The target was small ribosomal subunit protein bS6 from Chloroflexota.

Target sequence: MRHYELTYIIASDVDEEAFNKALAQVQQWVEELGGRITETHRWGRRKLAYQIREYTEGHYVTQQLELPPQATKALERNLRLYVPIIRYLLVRADE

Starting nanobody, numbered sequentially rather than by an antibody scheme: DVQLVESGGGLVQPGGSLRLSCAASESDFSLDIWAWYRQGPGEQRELVAVITSRGNTAYADSVKGRFTISRDNAKNMVYLLMSNLRPEDTAVYYCNRWFLSPWGQGTQVTVSS

Predicted structure:
Amino acid sequence: MRHYELTYIIASDVDEEAFNKALAQVQQWVEELGGRITETHRWGRRKLAYQIREYTEGHYVTQQLELPPQATKALERNLRLYVPIIRYLLVRADE
Amino acid sequence: DVQLVESGGGLVQPGGSLRLSCAASESDFSLDIWAWYRQGPGEQRELVAVITSRGNTAYADSVKGRFTISRDNAKNMVYLLMSNLRPEDTAVYYCNRWFLSPWGQGTQVTVSS
């Protein structure tokens, strides 16, 4: 198990139900890959550095993860293919 | 909105070193994820280094082992120490919170003999 910080941007045009579904989907992937989410920080809606698809804003979420290091590629692939998440950043924590 | 001032660029010979500085005027500095980007001639802006609110770092493969990002939360400063510079590192360097606007003017780094 290693610690990671995962930040992702959810499309600004989702409603509350779709937003919560996106959070639940990320949690499910982490758990299916043998990990767990230990903290969640919701930044709220923020203006993006540049437009991604049709979005100029997005919902920022940062989560602290424990995840087997061999599972990070699978998590990143899931994040990359999931339409409601328009960008992500996964950084290994040095603890 | 944040004000961003990059500095420390200049002309340097291959193999040389520079330290870039980024002054930020935002009150939430310590909570943000900070990054350095660069844009070479005719190139798209690329992420070079990132430092999280907890101080964890990641780097582009092209600079790994040569560049070091750091932050000073007390001074609202972000730094990029660049070592063993190469001509391909020539670019305008920008700091920003990860993937947020607005952008500063950047600071020019030129690596040439």

All structures and changes in binding described here were predicted by a computer model, not measured.

## Round 1: positions 32, 53 and 56

D32A + S53F + N56D scored far below the starting nanobody, which remained the reference, the best design so far. In CDR2, N56 had hydrogen-bonded to the target's E5 and D94 backbone, while D32 and S53 only grazed the surface. An aspartate between those acidic residues may have been repelled, but the variant could not be placed reliably, so the cause was uncertain.

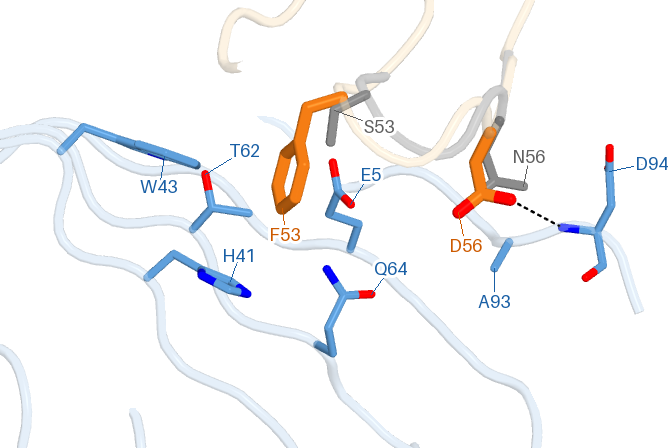
N56D and S53F near target E5, Q64, A93 and D94, with old side chains in gray, new ones in orange and target residues in blue. Only one of the repeated predictions is pictured each time, with dashes for its possible hydrogen bonds; a bond that most other predictions lack is treated as absent in the text.

## Round 2: positions 98 and 99

W98Y + F99E, in CDR3, gave a large predicted gain and became the reference. F99 had rested against the target's I9, Y50, I52 and R87. Glutamate kept the backbone hydrogen bond to A49 while adding a hydrogen bond to Y50 and a salt bridge to R87. The smaller Y98 retained target T7 and L89 but gave up much of tryptophan's packing. Pairing charges with R87 plausibly helped, though neither substitution was tested alone.

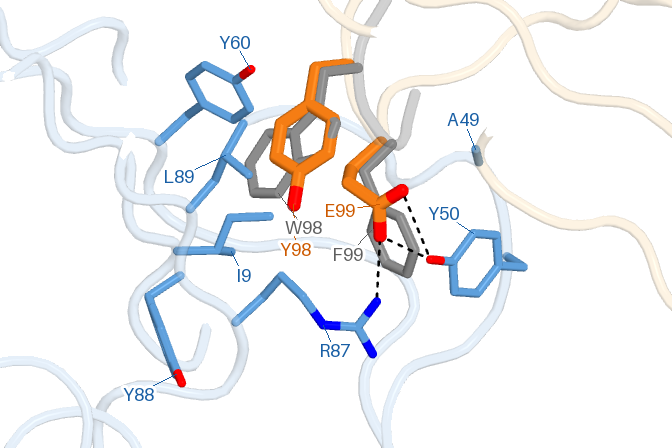
F99E and W98Y beside target A49, Y50, Y60, R87 and L89.

## Round 3: positions 99 and 101

E99L + S101D was expected to hurt binding badly. Leucine preserved the backbone bond to target A49 but could supply neither the hydrogen bond to Y50 nor the salt bridge to R87. D101 lost serine's side-chain bond to the target's K47 backbone, and the binder's Y98 lost its packing on T7. The result suggested that position 99 needed more than hydrophobic bulk, although D101 may also have contributed.

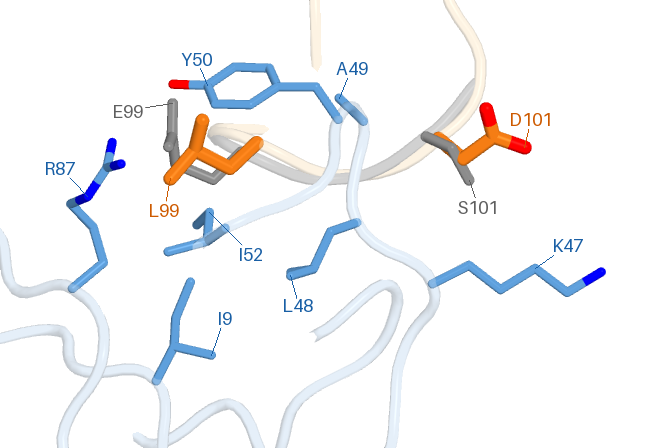
E99L and S101D near target K47, A49, Y50 and R87.

## Round 4: positions 54, 99 and 101

R54N + E99Y + S101I underperformed the reference in silico by a wide margin. The substitutions removed the partners of target E39 and R87, the binder's R54 and E99, and put a branched side chain beside target K47. Losing salt bridges in both CDR2 and CDR3 was a likely cause, but there was no dependable model of the complex to check.

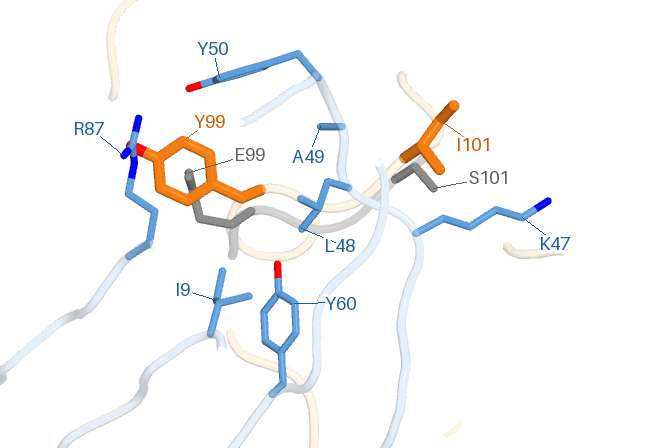
E99Y and S101I near target K47, A49, Y50 and R87.

## Round 5: positions 54, 57 and 98

R54V + T57I + Y98W was predicted to bind much worse. Valine lost arginine's salt bridge to target E39 and its packing on Q64, and only brushed E5. Position 57 stayed at the fringe of target V91. Tryptophan regained packing on target I9, Y60 and Y88, so a broader contact at 98 was not enough to rescue this combination.

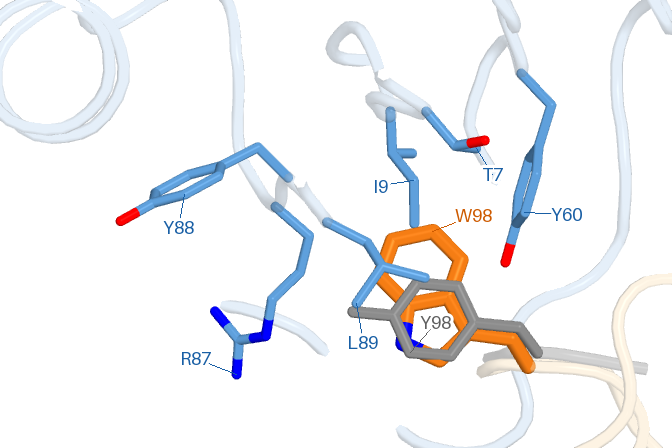
Y98W among target T7, I9, Y60, Y88 and L89.

## Round 6: positions 58 and 101

A58Y + S101A scored above the reference and replaced it. In CDR2, A58 had touched target V91, whereas the tyrosine ring lay against L89, a hydrophobic strand residue also contacted by the binder's V50 and Y98. A101 kept the backbone bond and packing with target K47 despite losing the hydroxyl. Better cover of L89 was a reasonable explanation, though the gain belonged to the pair.

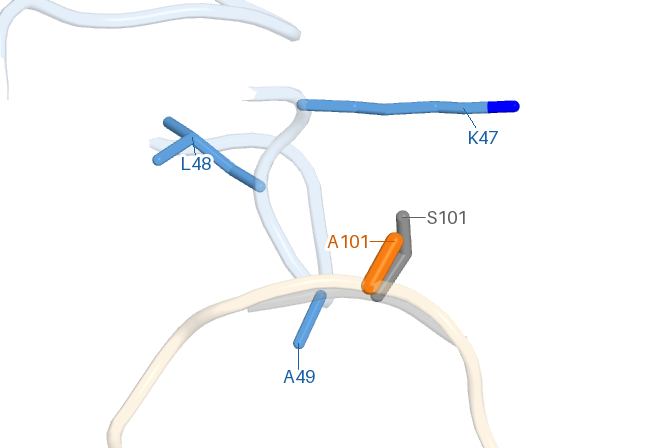
S101A beside target K47, L48 and A49.

## Round 7: positions 32, 53 and 57

A large predicted loss followed D32E + S53P + T57I. The longer E32, in CDR1, formed a salt bridge with target R46, while P53 and I57 remained marginal contacts near E5 and V91. These contacts did not explain the loss, and a new salt bridge evidently did not guarantee a better design.

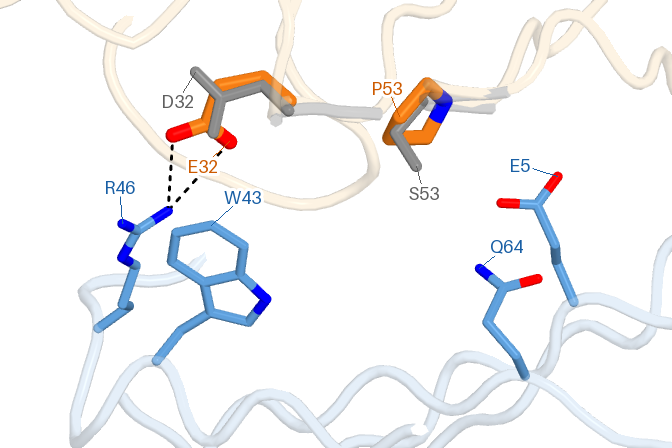
D32E and S53P near target E5, W43 and R46.

## Round 8: positions 58, 98 and 99

Y58K + Y98W + E99Q fell far below the reference in silico. K58 left target L89 for V91 and the L90 backbone, and W98 again spread across the strands. Q99 kept the hydrogen bond to target Y50 but, being neutral, lost the salt bridge to R87. As glutamine closely matches glutamate in shape, this hinted that charge mattered at 99, although the other substitutions clouded the comparison.

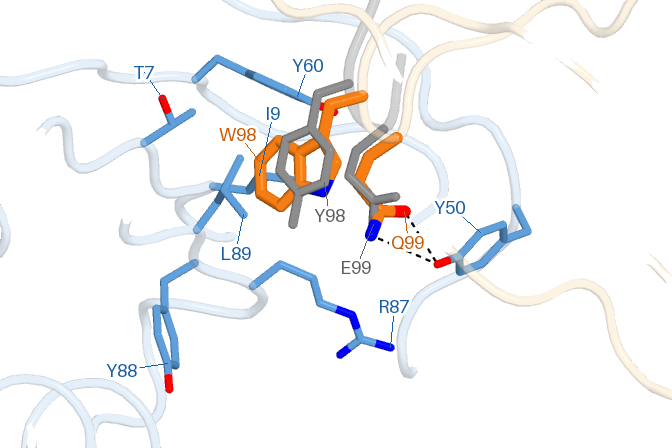
E99Q and Y98W among target I9, Y50, Y60, R87 and L89.

## Round 9: positions 28 and 33

D28N + I33P, both in CDR1, was expected to weaken binding considerably. I33 had packed against target T7, and proline contacted T62 instead. N28 came lightly against target W43, where D28 had made no stable contact, and the binder's S53 gained a hydrogen bond to E5. Proline restricts the backbone and may have shifted the loop, but the contacts offered no clear cause.

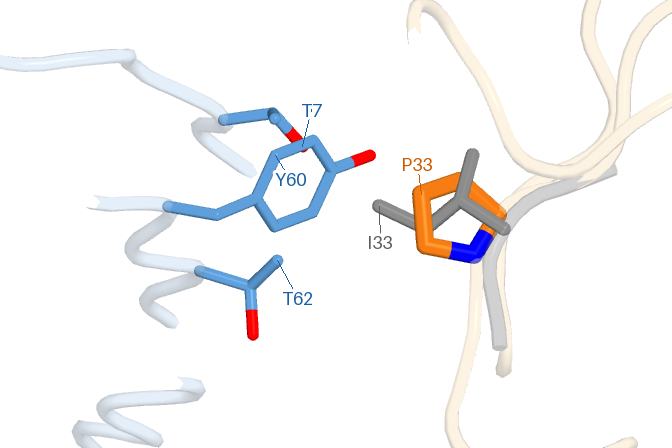
I33P near target T7, Y60 and T62.

## Round 10: positions 33 and 57

I33P + T57I also scored far below the reference. Here P33 only skimmed target T7 and Y60, so isoleucine's packing was lost with nothing to replace it. I57 still hardly reached target V91. T57I had now appeared in several large predicted losses, which made it suspect, although it never came alone.

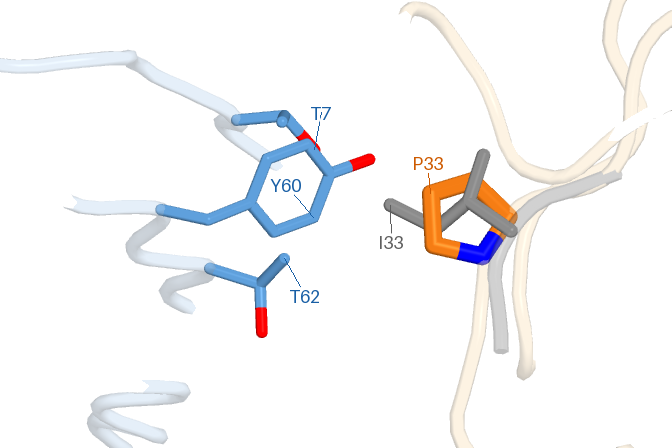
I33P beside target T7, Y60 and T62.

## Round 11: positions 32 and 53

D32W + S53Y left predicted binding essentially unchanged, and the reference was kept. Both positions had made only glancing contact. W32 now lay against target W43, R46 and Y60, while Y53 hydrogen-bonded to E39 and packed against H41 and Q64. This edge of the site had room for aromatic rings, but filling it brought no net benefit.

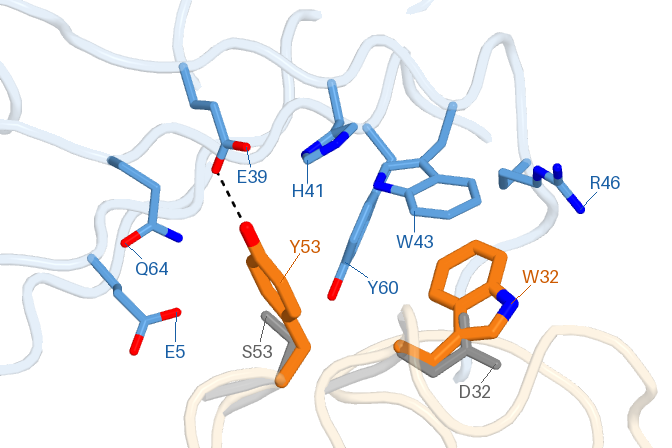
S53Y and D32W near target E39, H41, W43, R46, Y60 and Q64.

## Round 12: positions 58 and 101

Y58W + A101S scored about level with the reference, which stayed in place. Tryptophan covered target V91 as well as L89, and serine held K47 just as alanine had. Since serine could return without a net cost, the gain in round 6 probably owed more to the aromatic ring at 58 than to alanine at 101.

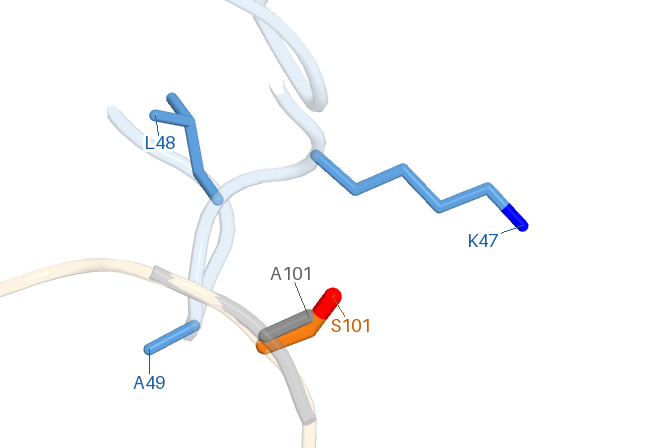
A101S beside target K47, L48 and A49.

## Round 13: positions 32, 52 and 100

The predicted loss from D32S + T52S + L100I was large. S52 kept the hydrogen bond to target E5 but, lacking threonine's methyl group, no longer packed on E5 or V91. S32 lost its faint contact with target W43, and I100 touched R46 and Y60 as leucine had. The missing packing at 52 was the most visible change, though branching at 100 could also have strained CDR3.

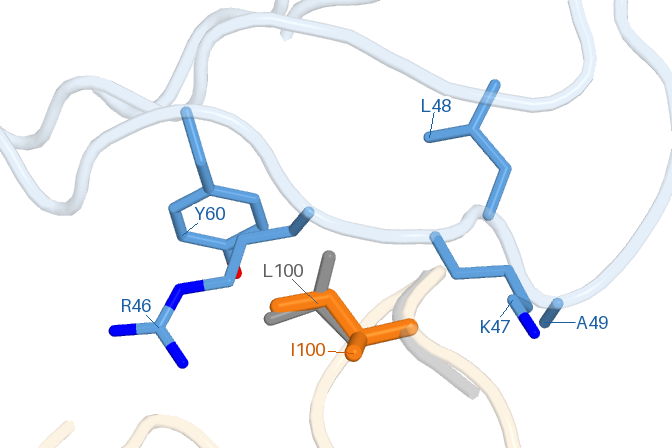
L100I near target R46, K47 and Y60.

## Round 14: positions 58 and 101

Y58L + A101D was predicted to bind worse. Leucine contacted target V91 instead of L89, again suggesting that an aromatic ring was better suited to reaching L89. D101 kept the backbone bond to target K47 but formed no salt bridge with that lysine, so its charge had no evident partner. The binder's E99 also lost its packing on target I9.

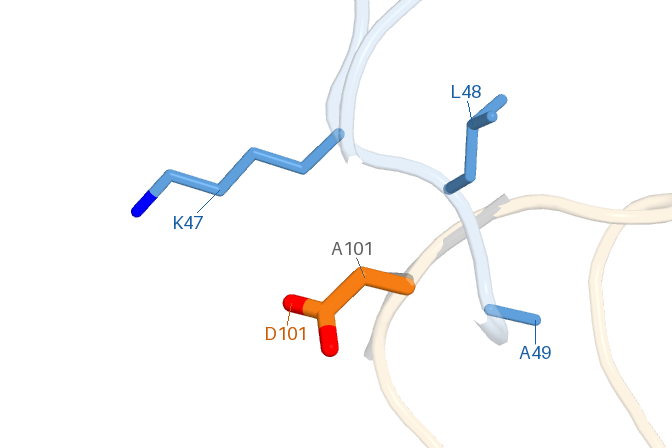
A101D beside target K47, L48 and A49.

## Round 15: positions 32, 33 and 53

D32E + I33P + S53P outperformed the reference in silico and was carried forward. E32 packed against target W43, P33 traded T7 for T62, and P53 stayed at the margin of E5. The binder's D28 also settled against W43, and R54 gained a backbone hydrogen bond to E5.

Each of these substitutions had appeared in a large predicted loss, but always alongside T57I or D28N. Either those partners had been responsible, or the present substitutions worked only together, perhaps because the prolines shaped neighboring loops.

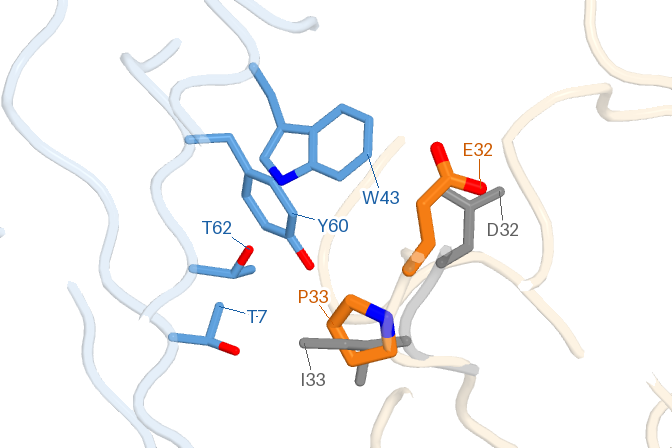
I33P and D32E near target T7, W43, Y60 and T62.

## Round 16: positions 31 and 52

L31M + T52V scored below the new reference. Methionine kept target W43 but lost H41. Valine, similar to threonine in shape, kept the packing on target E5 and V91 but had no hydroxyl to bond with E5. Nearby, the binder's R54 lost its salt bridge to E39, and N56 its bonds to E5 and the D94 backbone. The T52 hydroxyl may therefore have helped organize this polar network.

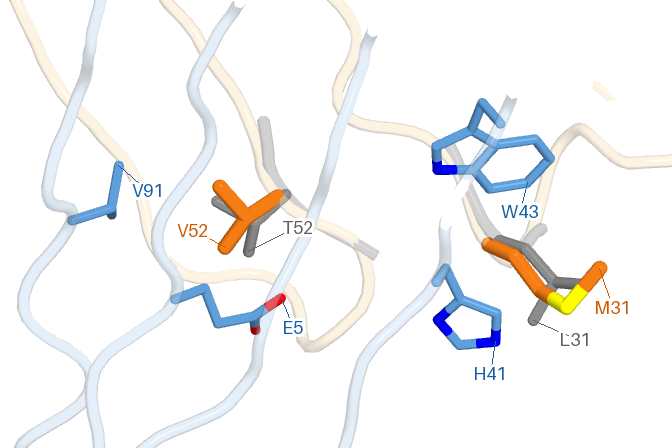
T52V and L31M near target E5, H41, W43 and V91.

## Round 17: positions 33 and 101

P33I + A101D produced a large predicted loss. Isoleucine returned from target T62 to T7, while the binder's D28 left W43 and R54 lost hydrogen bonds to E5 and Q64. Contacts gained in round 15 thus disappeared, consistent with P33 supporting that arrangement. However, D101, still without a salt bridge to target K47, had accompanied earlier losses and could have shared responsibility.

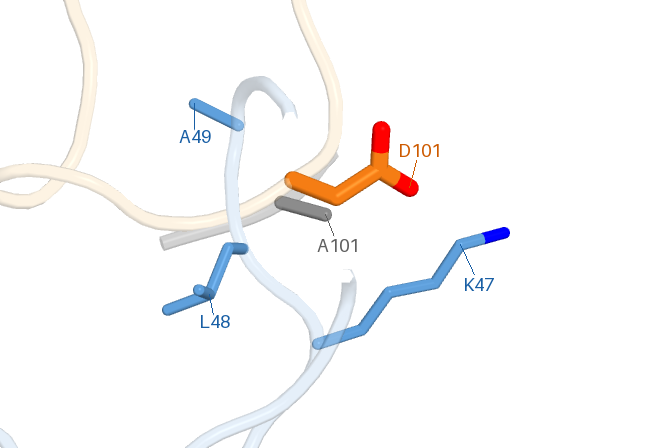
A101D next to target K47, L48 and A49.

## Round 18: positions 31, 50 and 53

L31I + V50M + P53N was expected to hurt substantially. I31 lost target H41, M50 stayed on L89, and N53 made only light contact with E5 and Q64. Elsewhere, the binder's D28 left W43, P33 left T62, and R54 lost its backbone bond to E5. Such scattered changes suggested that the loops had shifted, without showing which substitution moved them.

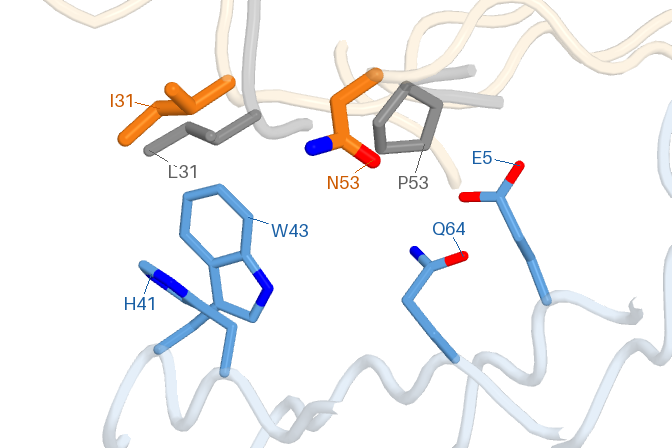
L31I and P53N near target E5, H41, W43 and Q64.

## Round 19: positions 32, 54 and 98

E32L + R54N + Y98E scored far below the reference. The model found no convincing placement, so only the former contacts could guide interpretation. R54 had engaged target H3, E5, E39 and Q64, a spread that short, neutral asparagine was unlikely to match. Y98E put a charge where a ring had covered target T7 and L89, and E32L altered a contact with W43.

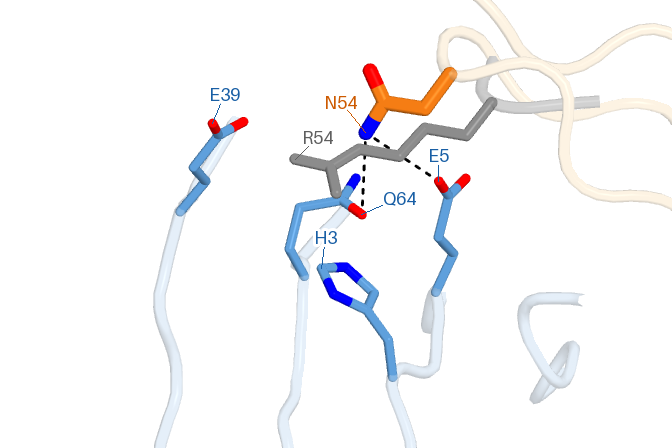
R54N near target H3, E5, E39 and Q64.

## The final design and the target's preferences

The best design overall came from round 15. It carried D32E + I33P + S53P + A58Y + W98Y + F99E + S101A, was modelled with a confident interface, and was predicted to bind far better than the starting nanobody.

Final sequence: DVQLVESGGGLVQPGGSLRLSCAASESDFSLEPWAWYRQGPGEQRELVAVITPRGNTYYADSVKGRFTISRDNAKNMVYLLMSNLRPEDTAVYYCNRYELAPWGQGTQVTVSS

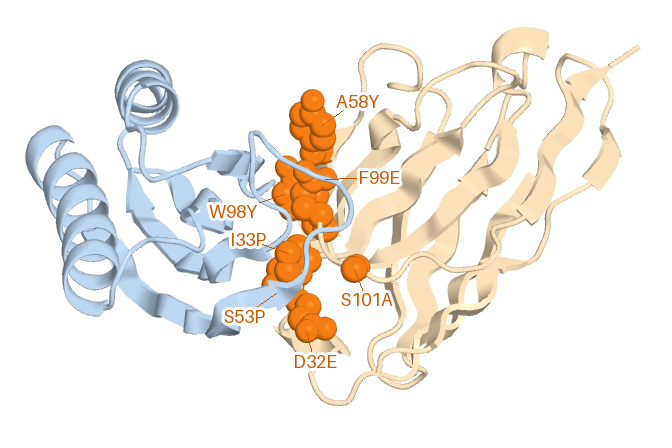
The whole final complex, with the target in pale blue, the binder in pale orange and side chains that differ from the start as orange spheres.

Because substitutions always came in groups, preferences at single positions remained inferences. In CDR3, the predictions favored glutamate at 99, pairing with target R87 and Y50, beside tyrosine at 98 on T7 and L89. Leucine at 100 lay against target R46 and Y60, and a small, neutral alanine or serine suited 101, where the backbone bonded to K47.

In CDR2, they favored T52, R54 and N56 facing the acidic patch around target E5, E39 and D94. Threonine supplied both a hydroxyl and packing, arginine supplied reach and positive charge, and asparagine donated hydrogen bonds. V50 and an aromatic ring at 58 covered target L89. In CDR1, L31 lay against target H41 and W43, while E32 and P33 were favored in combination with P53 in CDR2.

The predictions argued against removing the charge at binder positions 54 or 99, placing acids at 56, 98 or 101, and introducing isoleucine at 57. Extra bulk at 32 and 53 was tolerated without benefit. Overall, they favored matched charges on either side of a compact hydrophobic center over simply enlarging the contact surface.